Engineer: The target is a BspA family leucine-rich repeat surface protein from an uncultured Fibrobacter species: MNFIDVSKITDMSDLFSDEDLSQFAGDISQWDVSRVADMSRMFENSQFNGDISKWNVSKVTNMWGMFSGSQFTGDLNKWKVSDGTDMEDAFMDSALEKMGKIPKWYKPKEDFFGGEYVPDYTKNMLI

The starting nanobody, numbered sequentially along its chain, is: QVQLVESGGGLVQPGRSLRLSCAASGYLNSRYRRAWYRQAPGKQRELVASITGDGRTGYADSVKGRFTISRDNGKNTVYLQMNSLKPEDTAVYYCNVPGSKYWGQGTQVTVSS

What is the site like?

Analyst: Target loops present acids (Glu44, Asp86, Glu88, Asp93), basic Arg41 and hydrophobic side chains (Trp64, Met92, Phe112, Phe113). All three binder CDRs and some framework residues meet them. Every structure and outcome here is computed, not measured. Each variant is compared with the reference, the best design so far.

Engineer: What do Ser50Leu and Thr57Lys do in CDR2?

Analyst: Predicted affinity is about the same, so neither is kept. Ser50 rests against target Phe112, whereas leucine only grazes it and Val118. Lys57 loses threonine's faint contact with target Asp111, and binder Asp54 ends up near the like-charged target Glu88.

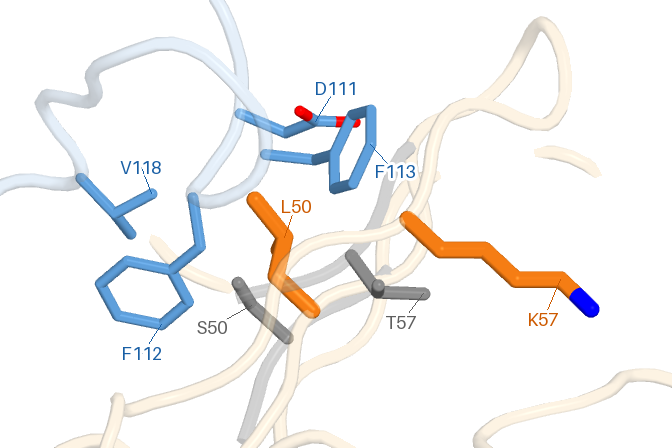
Ser50Leu and Thr57Lys near target Asp111, Phe112 and Val118, with old side chains gray, new ones orange and target residues blue. Only one of the repeated predictions is pictured each time, with dashes for its possible hydrogen bonds; the text follows the consensus of the predictions, so the two can differ.

Engineer: And Thr57Pro?

Analyst: It is computed to be neutral and is left out. Both residues just brush target Asp111, suggesting position 57 contributes little, although binder Arg56 loses its salt bridge to target Glu88.

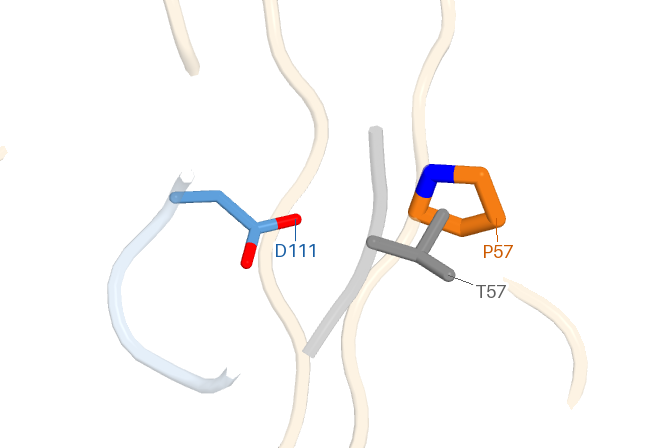
Thr57Pro beside target Asp111.

Engineer: What about Arg31Pro in CDR1?

Analyst: That is a poorer predicted binder. Arg31 lies against target Met92 and pairs with Asp93. Proline has neither the reach nor the charge, which may be why the variant cannot be placed reliably.

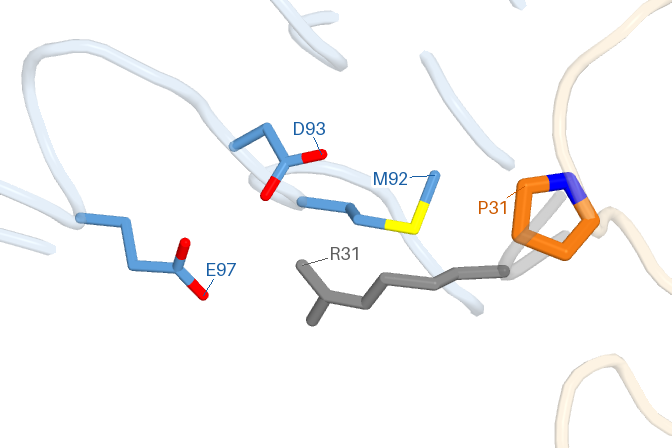
Arg31Pro with target Met92 and Asp93.

Engineer: Gly99Pro, in CDR3?

Analyst: It is expected to hurt. Gly99 lightly contacts target Ser40, Asn62, Trp64 and Tyr121, while the variant's placement is uncertain. The spot may need glycine's small size or flexibility.

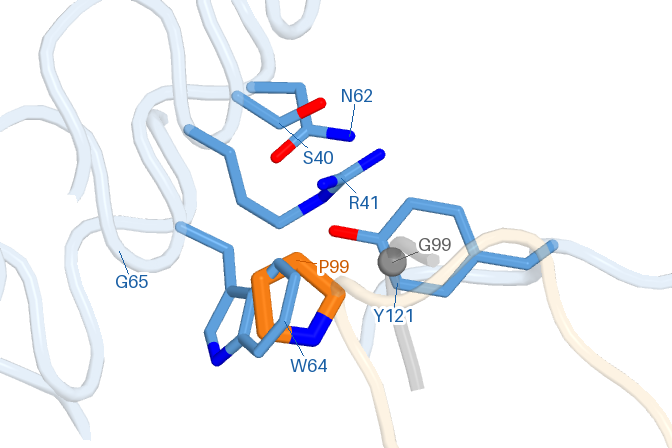
Gly99Pro laid onto the earlier pose, near target Ser40, Asn62, Trp64 and Tyr121.

Engineer: How does Ser50Trp fare?

Analyst: Predicted affinity hardly moves, so serine stays. The binder repositions, and tryptophan meets target Phe113 instead of Phe112, apparently trading one contact for another. Binder Asp54 again approaches target Glu88.

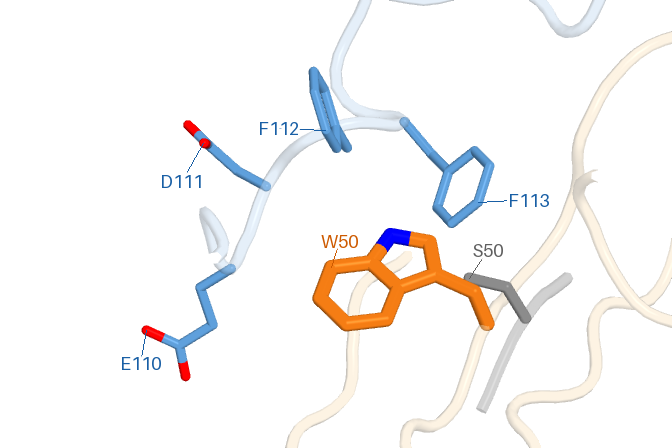
Ser50Trp with target Phe112 and Phe113.

Engineer: Gly53Ala with Asp54Gly, in CDR2?

Analyst: This is expected to be a much stronger binder and becomes the reference. Neither original residue holds a lasting contact, nor does Gly54, but Ala53 sets its methyl against target Met92. Target Glu88 now pairs with binder Arg33 instead of Arg56. New hydrophobic contact and removing an acid near an acidic surface could both help; their shares cannot be separated.

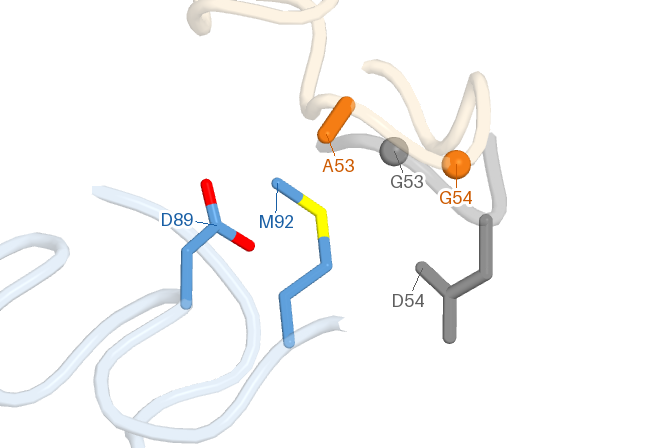
Gly53Ala and Asp54Gly near target Asp89 and Met92.

Engineer: What happens with Asn29Leu in CDR1?

Analyst: Predicted affinity is far lower. Both side chains merely skim target Glu44, so the contacts do not explain the drop.

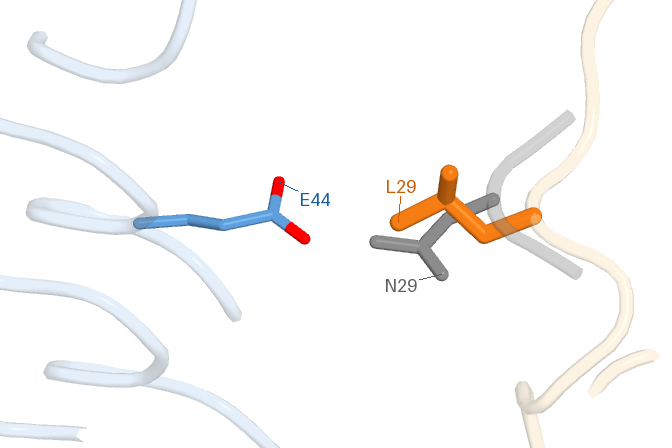
Asn29Leu beside target Glu44.

Engineer: And Tyr59Asp in CDR2?

Analyst: It is computed to be very unfavorable, though either residue only grazes target Phe113. Extra negative charge may suit this acidic target badly, but no changed contact shows that.

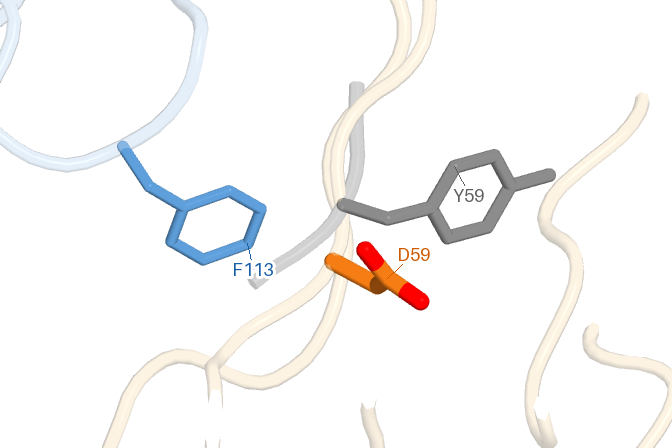
Tyr59Asp beside target Phe113.

Engineer: Gly58Lys in CDR2 with Lys101Arg in CDR3?

Analyst: The pair is expected to hurt. Gly58 brushes target Asp111 and Phe113; lysine brushes Glu110, Asp111 and Phe112 without forming a salt bridge. Position 101 has no stable partner either way. The binder moves, and its framework residues Tyr37, Arg45 and Trp103 lose their hold on target Thr122 and Met125, a plausible cost.

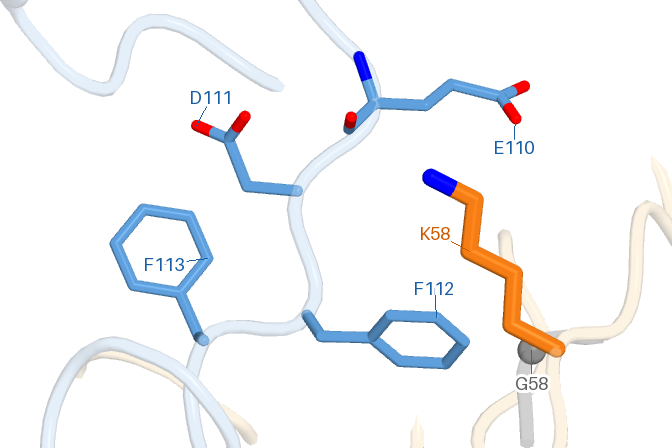
Gly58Lys near target Glu110, Asp111, Phe112 and Phe113.

Engineer: What about Gly99Phe with Tyr102Leu in CDR3?

Analyst: That is a far poorer predicted binder, with no dependable placement. In the reference, Gly99's backbone hydrogen-bonds to target Asn62, and Tyr102 lightly meets target Arg41. A bulky ring may not fit at 99, though either edit could be responsible.

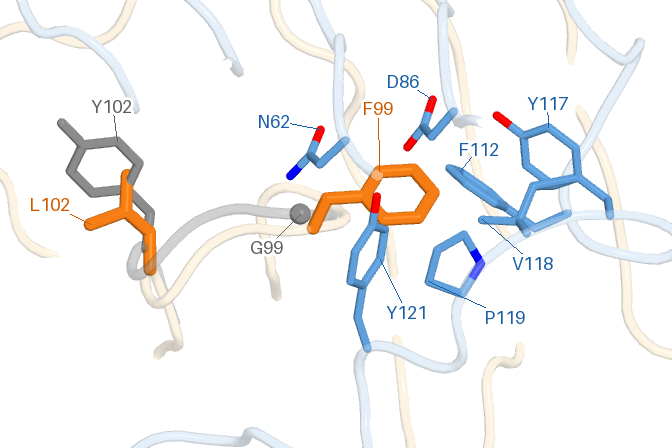
Gly99Phe and Tyr102Leu laid onto the earlier pose, with target Asn62, Phe112 and Tyr121.

Engineer: Ser50Met?

Analyst: Predicted affinity is lower. Methionine contacts target Phe112 as serine does, but binder Arg33 and Pro98 lose that ring, perhaps outweighing a new hydrogen bond from binder Tyr27 to target Asn45. Size alone is an unlikely cause, since tryptophan is tolerated in the starting design.

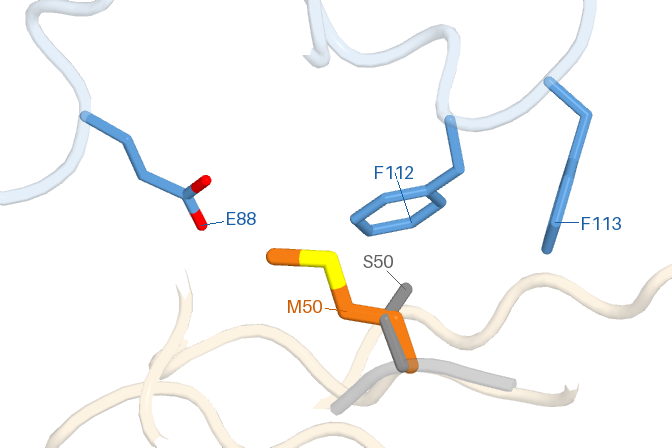
Ser50Met with target Glu88, Phe112 and Phe113.

Engineer: How about Arg56Pro in CDR2?

Analyst: It is expected to be a weaker binder. Arg56 lies along target Glu110 and hydrogen-bonds to its backbone. Proline keeps neither contact, and binder Arg33 slips off target Phe112, so the long arginine probably steadies this edge.

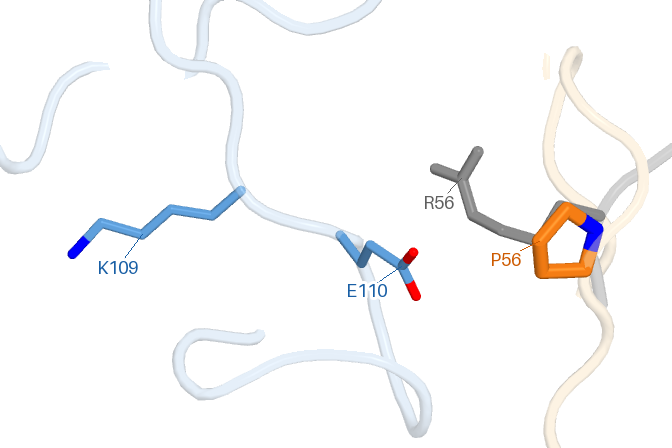
Arg56Pro near target Lys109 and Glu110.

Engineer: Arg31Tyr with Arg33Asn, in CDR1?

Analyst: Together they are expected to hurt badly, and the model cannot settle on an arrangement. Arg31 pairs with target Asp93; Arg33 bridges target Asp86 and Glu88 while lying against Trp64 and Phe112. Neutral replacements cannot make those salt bridges, the likely reason.

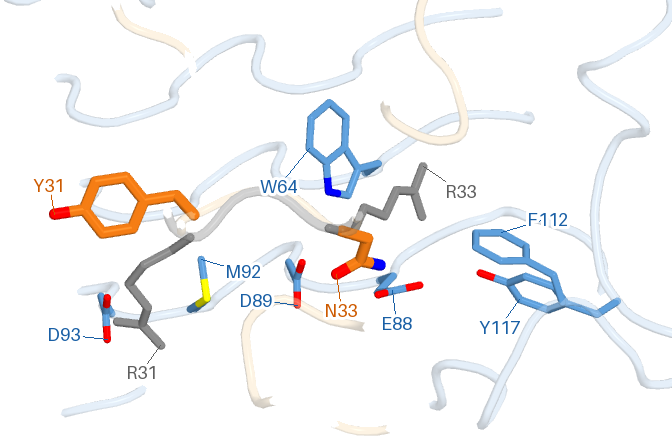
Arg31Tyr and Arg33Asn laid onto the earlier pose, with target Trp64, Glu88, Asp93 and Phe112.

Engineer: And Gly58Thr in CDR2 with Ser100Arg in CDR3?

Analyst: Predicted affinity is much lower, and the placement is unreliable. Gly58 only skims target Asp111 and Phe113, and Ser100 target Trp64. Larger residues may crowd these spots, but such faint contacts cannot establish the cause.

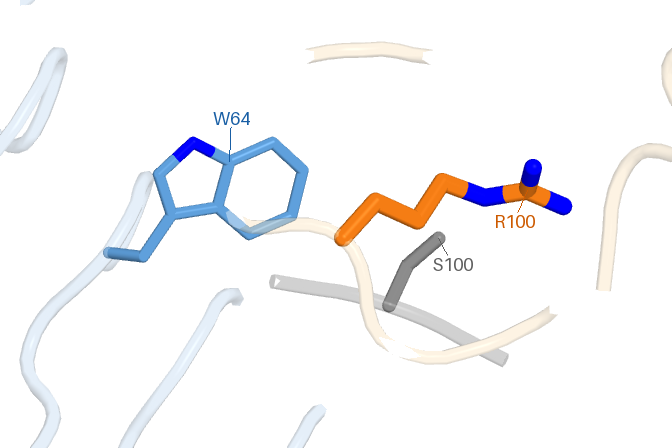
Ser100Arg beside target Trp64.

Engineer: What does Tyr32Phe do in CDR1?

Analyst: It is computed to be unfavorable. Phenylalanine still sits against target Glu44 and Trp64, and meets Ser68 and Met92 in place of Arg41. It lacks the hydroxyl that hydrogen-bonds to Glu44, which suggests that bond matters.

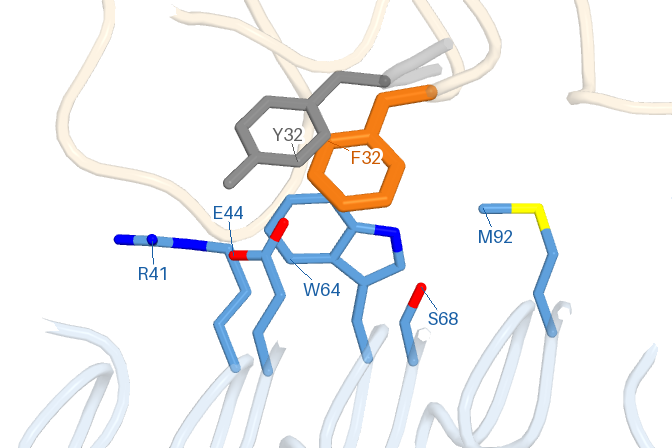
Tyr32Phe among target Arg41, Glu44, Trp64, Ser68 and Met92.

Engineer: Tyr102Trp, in CDR3?

Analyst: This is a better predicted binder and becomes the reference. Tyrosine only brushes target Arg41, whereas tryptophan lies firmly against it, and binder Lys101 gains a salt bridge to target Asp11. The broader ring plausibly offers arginine a better surface for a cation–π interaction.

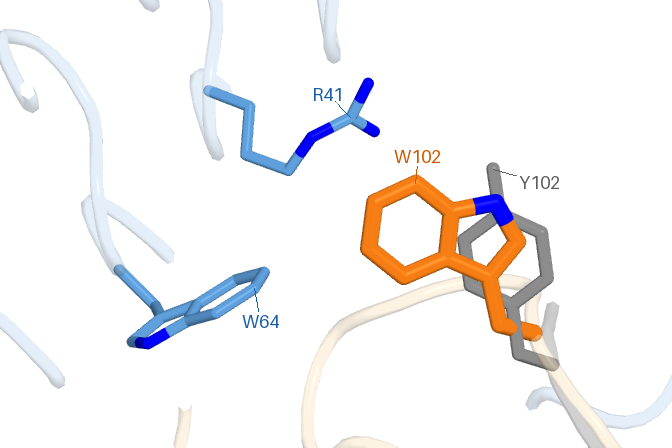
Tyr102Trp with target Arg41 and Trp64.

Engineer: Tyr27Leu with Tyr32Met, in CDR1?

Analyst: That is expected to be a much weaker binder. Leu27 loses a slight contact with target Asn45. Tyr32 hydrogen-bonds to target Glu44 and Ser68 and nestles against Trp64 and Met92; methionine retains only Trp64. Binder Arg31 also leaves target Met92. The losses at 32 look likelier to matter, though that edit is not isolated.

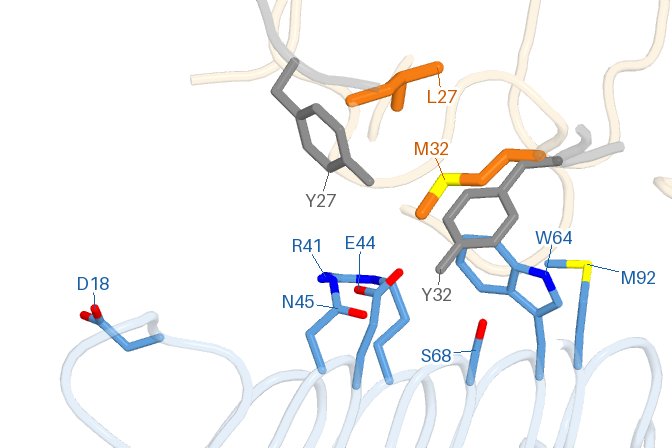
Tyr27Leu and Tyr32Met near target Glu44, Asn45, Trp64, Ser68 and Met92.

Engineer: What about Thr52Tyr in CDR2 with Pro98Arg in CDR3?

Analyst: They are computed to be strongly unfavorable. Tyr52 trades target Glu88 for Asp111 and adds a hydrogen bond to Phe112's backbone. Arg98 gives up proline's contacts with target Phe112 and Tyr121 to bond with Asp86 and Tyr117. The binder reorients, its Arg33 losing target Asp86 and Trp64, and its Tyr37 losing target Thr122. The new bonds seem to displace more valuable ones.

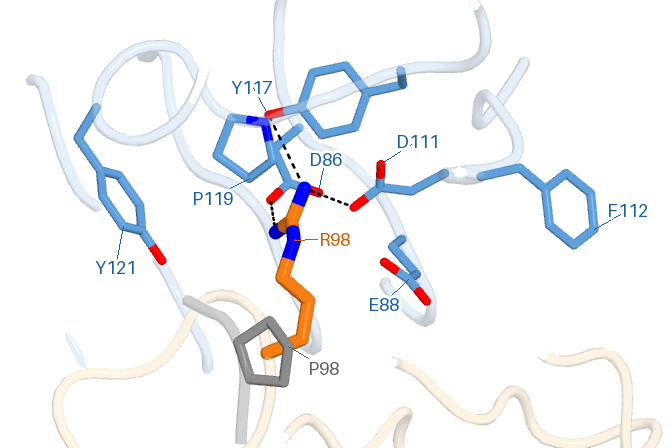
Pro98Arg near target Asp86, Phe112, Tyr117 and Tyr121.

Engineer: Which design comes out best?

Analyst: The one carrying Gly53Ala, Asp54Gly and Tyr102Trp. It has a confidently modelled interface and far higher predicted affinity than the start: QVQLVESGGGLVQPGRSLRLSCAASGYLNSRYRRAWYRQAPGKQRELVASITAGGRTGYADSVKGRFTISRDNGKNTVYLQMNSLKPEDTAVYYCNVPGSKWWGQGTQVTVSS

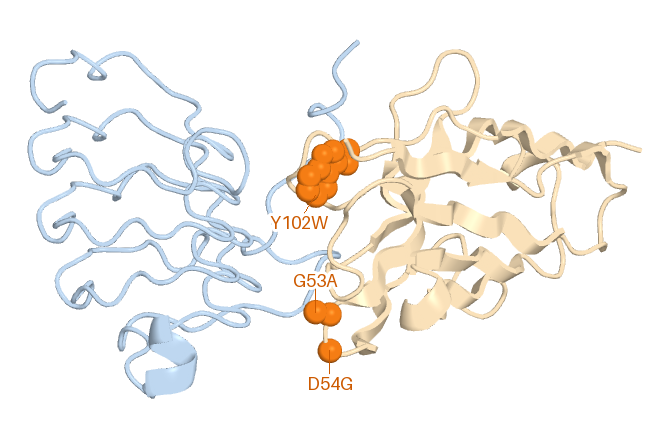
The final complex, target pale blue and binder pale orange, with side chains that differ from the start as orange spheres.

Engineer: So what does this target want from a binder?

Analyst: The predictions favor arginines at binder positions 31, 33 and 56, facing target Asp93, the Asp86 and Glu88 pair, and Glu110 respectively. They favor tyrosine at 32, its ring against target Trp64 and its hydroxyl reaching Glu44 and Ser68, and tryptophan at 102 against target Arg41. Small, uncharged Ala53 and Gly54 are favored as a pair. Binder Pro98 and Gly99 fit closely against target Phe112 and Asn62, while the framework covers target Phe113, Thr122 and Met125.

They disfavor proline at 31, 56 or 99, leucine at 29 and aspartate at 59, and enlarging Ser50 brings no gain. Added positive charge is no general remedy, even on this acidic surface: the existing salt bridges and framework contacts appear to be worth more.